Side-chain changes in a minibinder against ribosomal protein uS11c

The target is uS11c, a protein of the small subunit of the chloroplast ribosome. Its site is a largely helical surface that mixes charged and nonpolar side chains and is bordered by loops.

Target sequence: MAQTTRKSTIRKEKNSFTSGVVHIQSTFNNTIVTITNLTGDTISWASAGSSGFKGARKSTPFAAQTAAEKAALEALSTGMKTVEILVKGQGSGRETAIRAIEGAGFDIISIQDITSVPHNGCRPPKRRRV

Starting binder, 68 residues: GPSAEERIEAALEELRELRERLRAMGMTPRMERTFMRMADEYQAALLDQAESEADRRLARERFERFRQ

A model of the two together, with the target as the first chain:
């Protein structure tokens, strides 16, 4: 991959382990937060379902908040400082997860909703009916 | 399976280790507030799973000491 041309926007610091991407995938039933470095390697992840919450706290904004907080703090503990946030889906934990990432201590470059971005699972846009 | 005390101590050990790593990286007030909220949720989950009042009391006491 030609690192030299397109890395400049995110790699002003010249240190890829301090920069990363927060992926928030939110459905009605679950929220998954995955934090990767710039090459796509997973640094940390958590989901509302995998947090072991039971009772009134499972599948709620609290579970999504805690998942985001856990993933964020783990990534921060490795020295990551700067992220962009990519959000997919309209689940109930979406905004709480975003706020948790914003509050956790990262420098945030951008927040982007990629829900409508075409998926590359099927190459031609036939799946999109547009 | 693990006793209530074992689950409480496993959770606290995880939290202590994470706190120390965060401190080594330079814990900001924002990171600290986020960490404490997460610790509160760990405690709440253990209280919800507890099968006896003695187990709930143990969790409260251990997390109180952890916060000091």

The binder presents two helices. The first meets the target around Lys70, Leu73, Glu74 and Ser77, while the second runs from the target's Gly105, past Leu73 and Glu69, to the loop carrying Phe53. All structures and effects on binding described here come from computation, not from experiment. Each mutant is made from the running best, initially the starting binder, and compared with it.

M25V, in the first helix, is predicted to bind far better. Methionine and valine both rest against the target's Ser77, so the contacts alone do not explain the gain. A short, branched side chain may fill this spot with less loss of flexibility than a long one. This mutant becomes the running best.

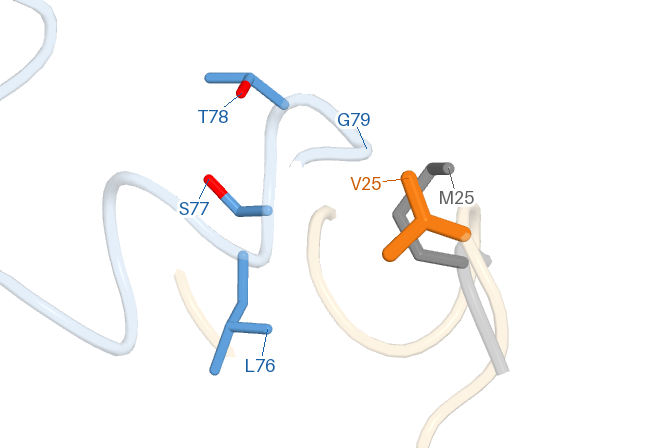
M25V beside target residues Leu76, Ser77 and Gly79, with the old side chain in gray, the new one in orange and the target's residues in blue. Here and below, any dashes link polar atoms that lie close in one sampled model; some don't hold up in repeat predictions, and the text doesn't count them.

M38K, in the second helix, is expected to hurt. Methionine lies against the target's Lys70 and Leu73, whereas lysine keeps only Leu73, and the salt bridge from the binder's Glu14 to Lys70 disappears. A positive charge is probably ill suited to a spot between a leucine and another lysine.

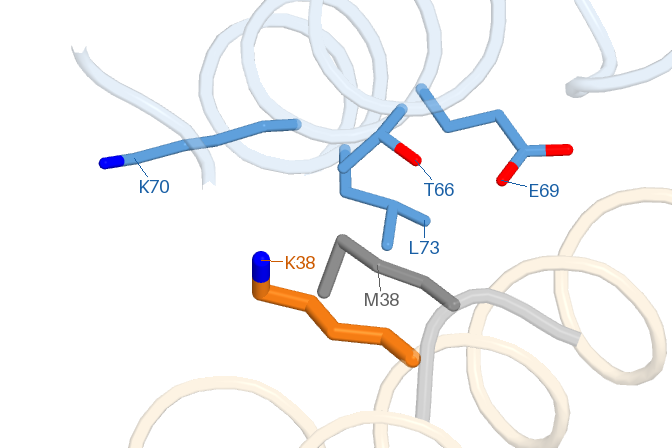
M38K with target residues Thr66, Glu69, Lys70 and Leu73.

With V25Y, the design is predicted to bind far worse. Tyrosine keeps valine's contact with the target's Ser77 and reaches Gly79, but the binder's Leu22 loses its hold on the target's Leu76. Since valine also outranks methionine, this position seems to favor a compact side chain.

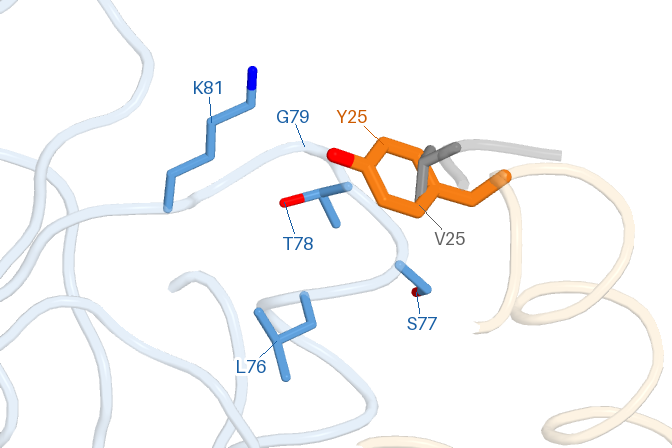
V25Y with target residues Leu76, Ser77, Gly79 and Lys81.

The second-helix mutation T34I is predicted to be strongly deleterious. Both side chains sit among the target's Glu69, Leu73 and Ala104, but threonine also makes a hydrogen bond to the backbone of Gly103. Isoleucine has similar branching and no hydroxyl, so the loss of that bond is a likely cause.

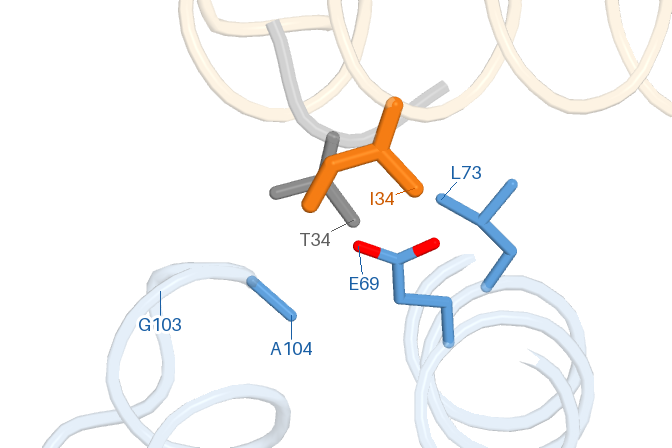
T34I among target residues Glu69, Leu73, Gly103 and Ala104.

M38L is expected to help. Leucine touches the same target residues as methionine, Lys70 and Leu73. It is nonpolar, favors helices and has fewer rotatable bonds, so it may make this packing at lower cost. The running best now carries M25V and M38L.

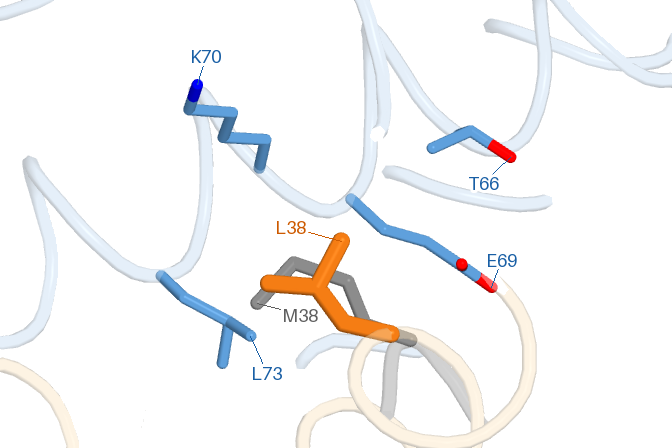
M38L with target residues Thr66, Glu69, Lys70 and Leu73.

The M31R mutant is predicted to bind worse. Arginine preserves this second-helix position's contact with the target's Leu76, but brings a charge next to that nonpolar side chain. The binder's Arg21 also loses its salt bridge to Glu74 and its hydrogen bond to Ser77 on the target. Either change could contribute.

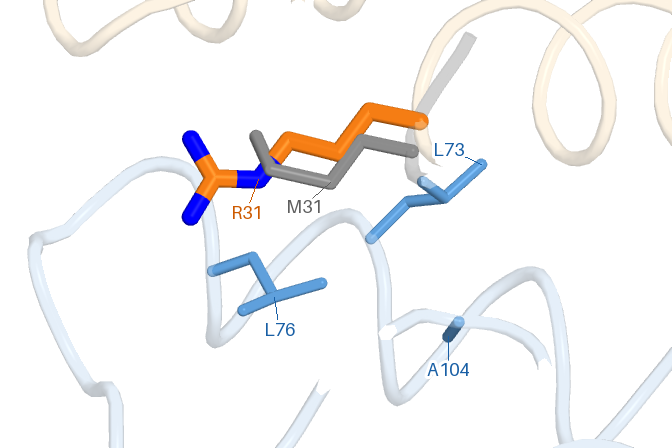
M31R near target residues Leu73, Leu76 and Ala104.

In the first helix, A11M is predicted to be neutral. Alanine touches the target's Phe53, while methionine finds no lasting partner, suggesting that this contact matters little. The running best keeps alanine.

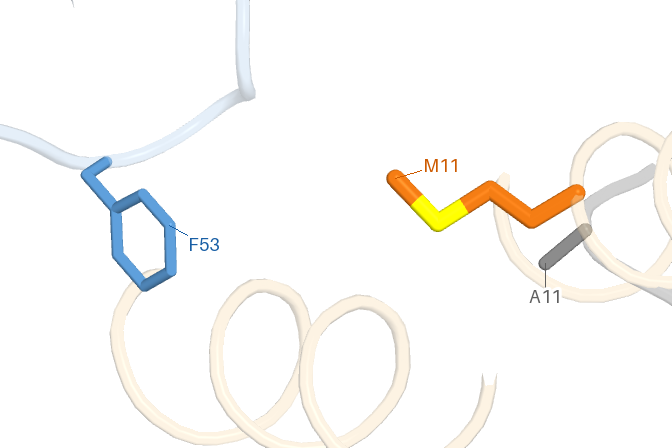
A11M and the target's Phe53.

Y42Q is expected to hurt considerably. On the second helix, tyrosine lies against the target's Gly52 and Phe53, and glutamine retains only Phe53. A broad aromatic ring probably covers this loop better than a narrow, flexible amide side chain.

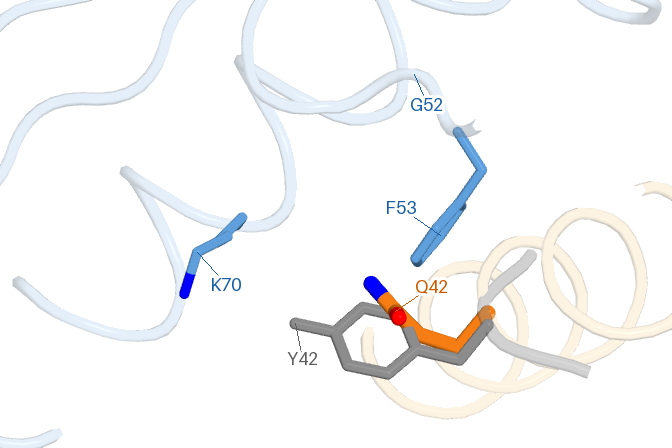
Y42Q with target residues Gly52, Phe53 and Lys70.

L38P is predicted to bind far worse. Leucine fits against the target's Lys70 and Leu73, but the proline mutant cannot be placed reliably, so its contacts are unknown. Proline lacks the backbone amide hydrogen that a helix uses and probably distorts the second helix.

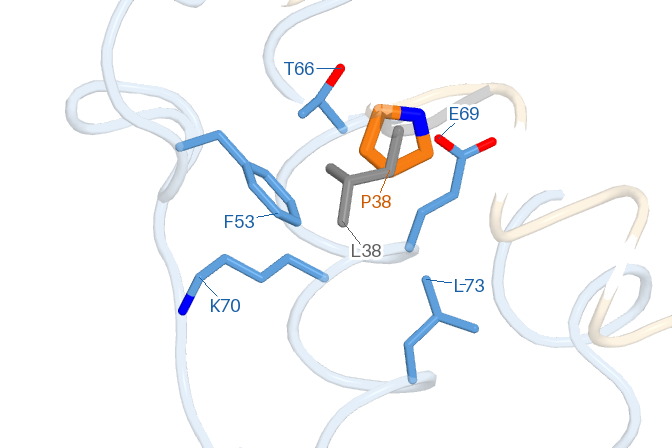
L38P with target residues Phe53, Thr66, Glu69, Lys70 and Leu73.

E41G, also in the second helix, is predicted to be beneficial. Glutamate forms a salt bridge with the target's Arg57 and touches Phe62 and Thr66, whereas glycine only grazes the surface. Its neighbors gain contacts, however: the binder's Leu38, Tyr42 and Ala44 now meet the target's Glu69, Lys70 and Phe53, respectively. Removing the side chain may let the helix settle closer, outweighing the lost salt bridge. E41G joins M25V and M38L in the running best.

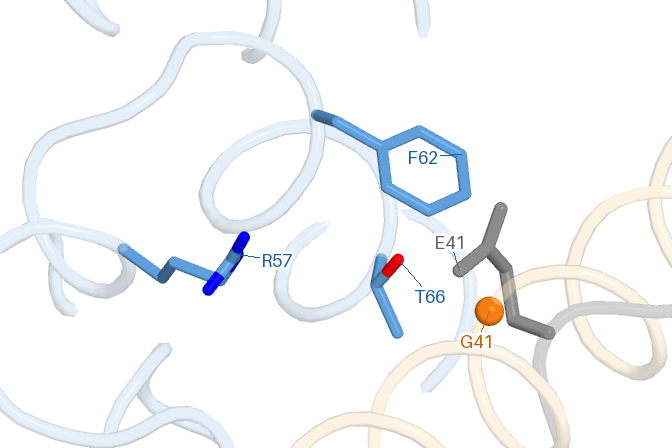
E41G facing target residues Arg57, Phe62 and Thr66.

R30K is expected to make little difference. Lysine keeps this second-helix position against the target's Gly105 but lacks arginine's hydrogen bond to the backbone of Glu102. That bond appears dispensable, though the running best retains arginine.

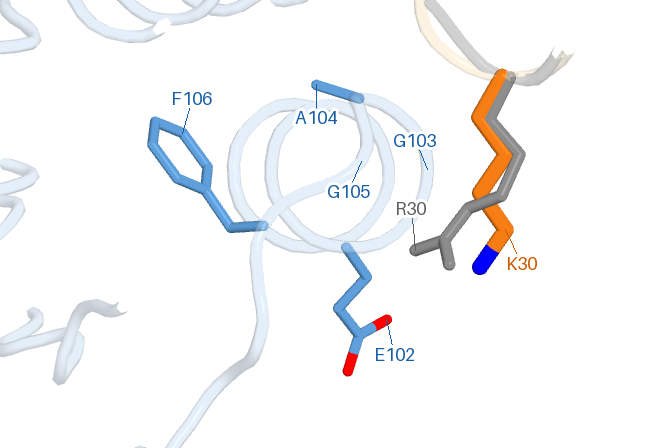
R30K beside target residues Glu102 through Phe106.

The L18F mutation is predicted to be strongly deleterious. Leucine, in the first helix, contacts the target's Leu73 and Glu74, and phenylalanine adds Lys70. Yet the binder's Leu22 parts from the target's Leu76, as it does with V25Y. The larger ring may prop the helix away from the surface, gaining one contact at a neighbor's expense.

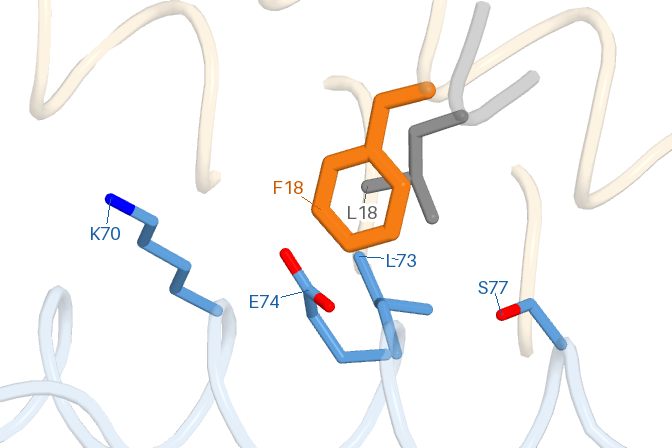
L18F with target residues Lys70, Leu73, Glu74 and Ser77.

Q49T, late in the second helix, is predicted to bind about as well as the running best. A hydrogen bond to the backbone of the target's Gly52 gives way to packing against Lys54. The exchange appears even and is not carried forward.

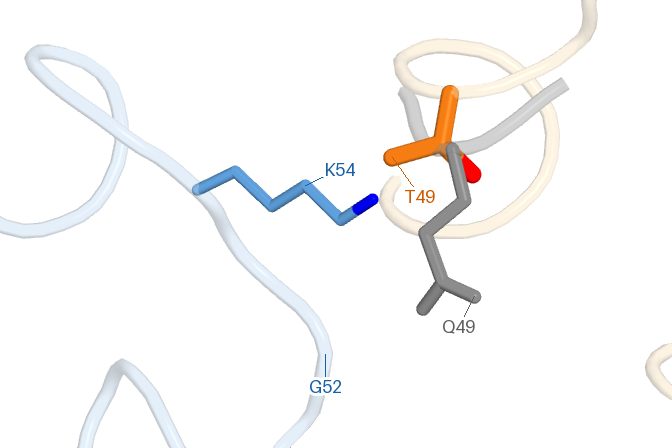
Q49T near target residues Gly52 and Lys54.

F35L is expected neither to help nor to hurt. Both side chains reach the target's Leu73 from the second helix, so a nonpolar group seems sufficient without an aromatic ring. Phenylalanine stays in the running best.

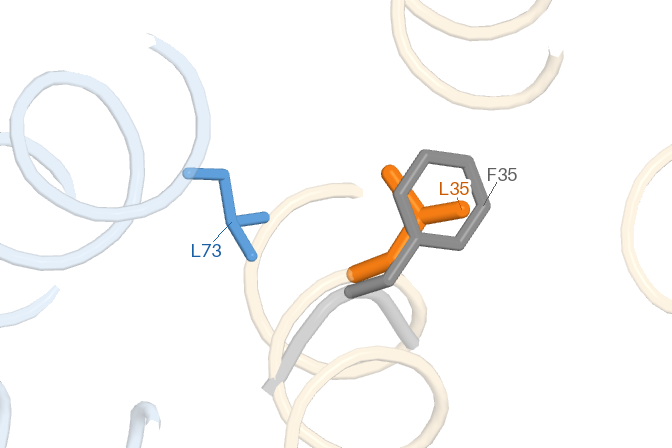
F35L and the target's Leu73.

R30H is predicted to be neutral and is not kept. Like lysine, histidine touches the target's Gly105 without bonding to the Glu102 backbone. The loss of this same bond in V25Y, T34I and M31R is therefore unlikely to explain their outcomes.

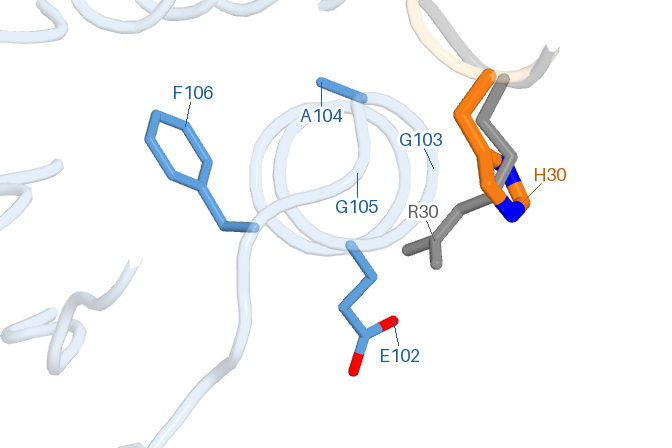
R30H beside target residues Glu102 through Phe106.

With R37M, predicted binding is essentially unchanged. Arginine in the second helix forms a salt bridge with the target's Glu69, and methionine simply leans on that residue. An ion pair may gain little once the cost of shedding water is paid. The running best is unaltered.

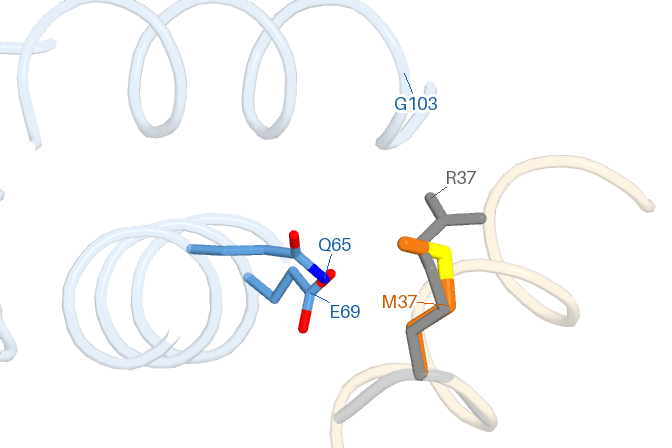
R37M with target residues Gln65, Glu69 and Gly103.

The T34Y mutant is predicted to bind worse. Tyrosine keeps threonine's packing partners and adds the target's Ala100 and Gly103, with its hydrogen bond going to the backbone of Ala100 instead of Gly103. Meanwhile, the binder's Arg21 loses its salt bridge to the target's Glu74, and the binder's Met31 leaves the target's Leu76. The bulk probably disturbs the fit, while the replacement hydrogen bond may explain why the penalty is milder than for isoleucine.

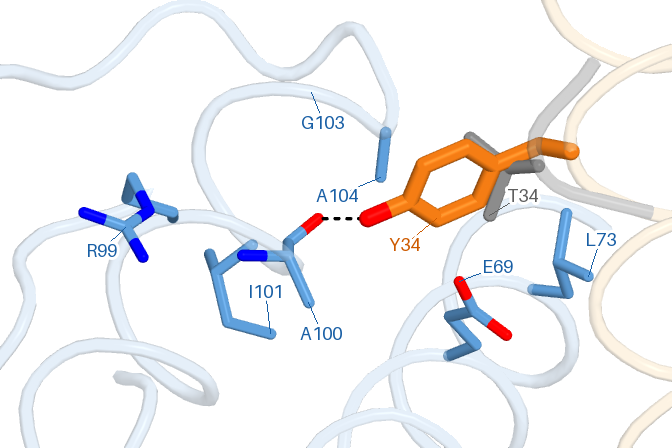
T34Y among target residues Glu69, Leu73, Ala100, Gly103 and Ala104.

The best design overall combines M25V, M38L and E41G, and is predicted to bind far better than the starting binder, with a confidently modelled interface.

Final sequence: GPSAEERIEAALEELRELRERLRAVGMTPRMERTFMRLADGYQAALLDQAESEADRRLARERFERFRQ

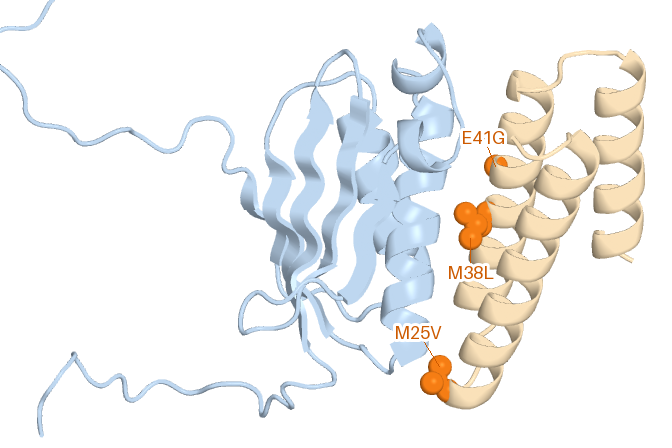
The final complex, with the target in pale blue, the binder in pale orange and the side chains that differ from the start as orange spheres.

The predictions favor a binder that fits closely around the target's Leu73 and along its helix from Lys70 to Ser77. On the binder, this means leucine at positions 18 and 38 and a compact valine at 25. They also favor threonine at 34, small and able to hydrogen-bond to the target backbone, an aromatic tyrosine at 42, and glycine over glutamate at 41. Binder positions 11, 30, 35, 37 and 49 tolerate the substitutions tried.

The changes to avoid, by the same predictions, are added bulk at binder positions 18, 25 and 34, positive charge at 31 or 38, loss of the ring at 42, and proline at 38. On this surface, side chains that let both helices lie snugly appear to matter more than side chains that reach additional target residues.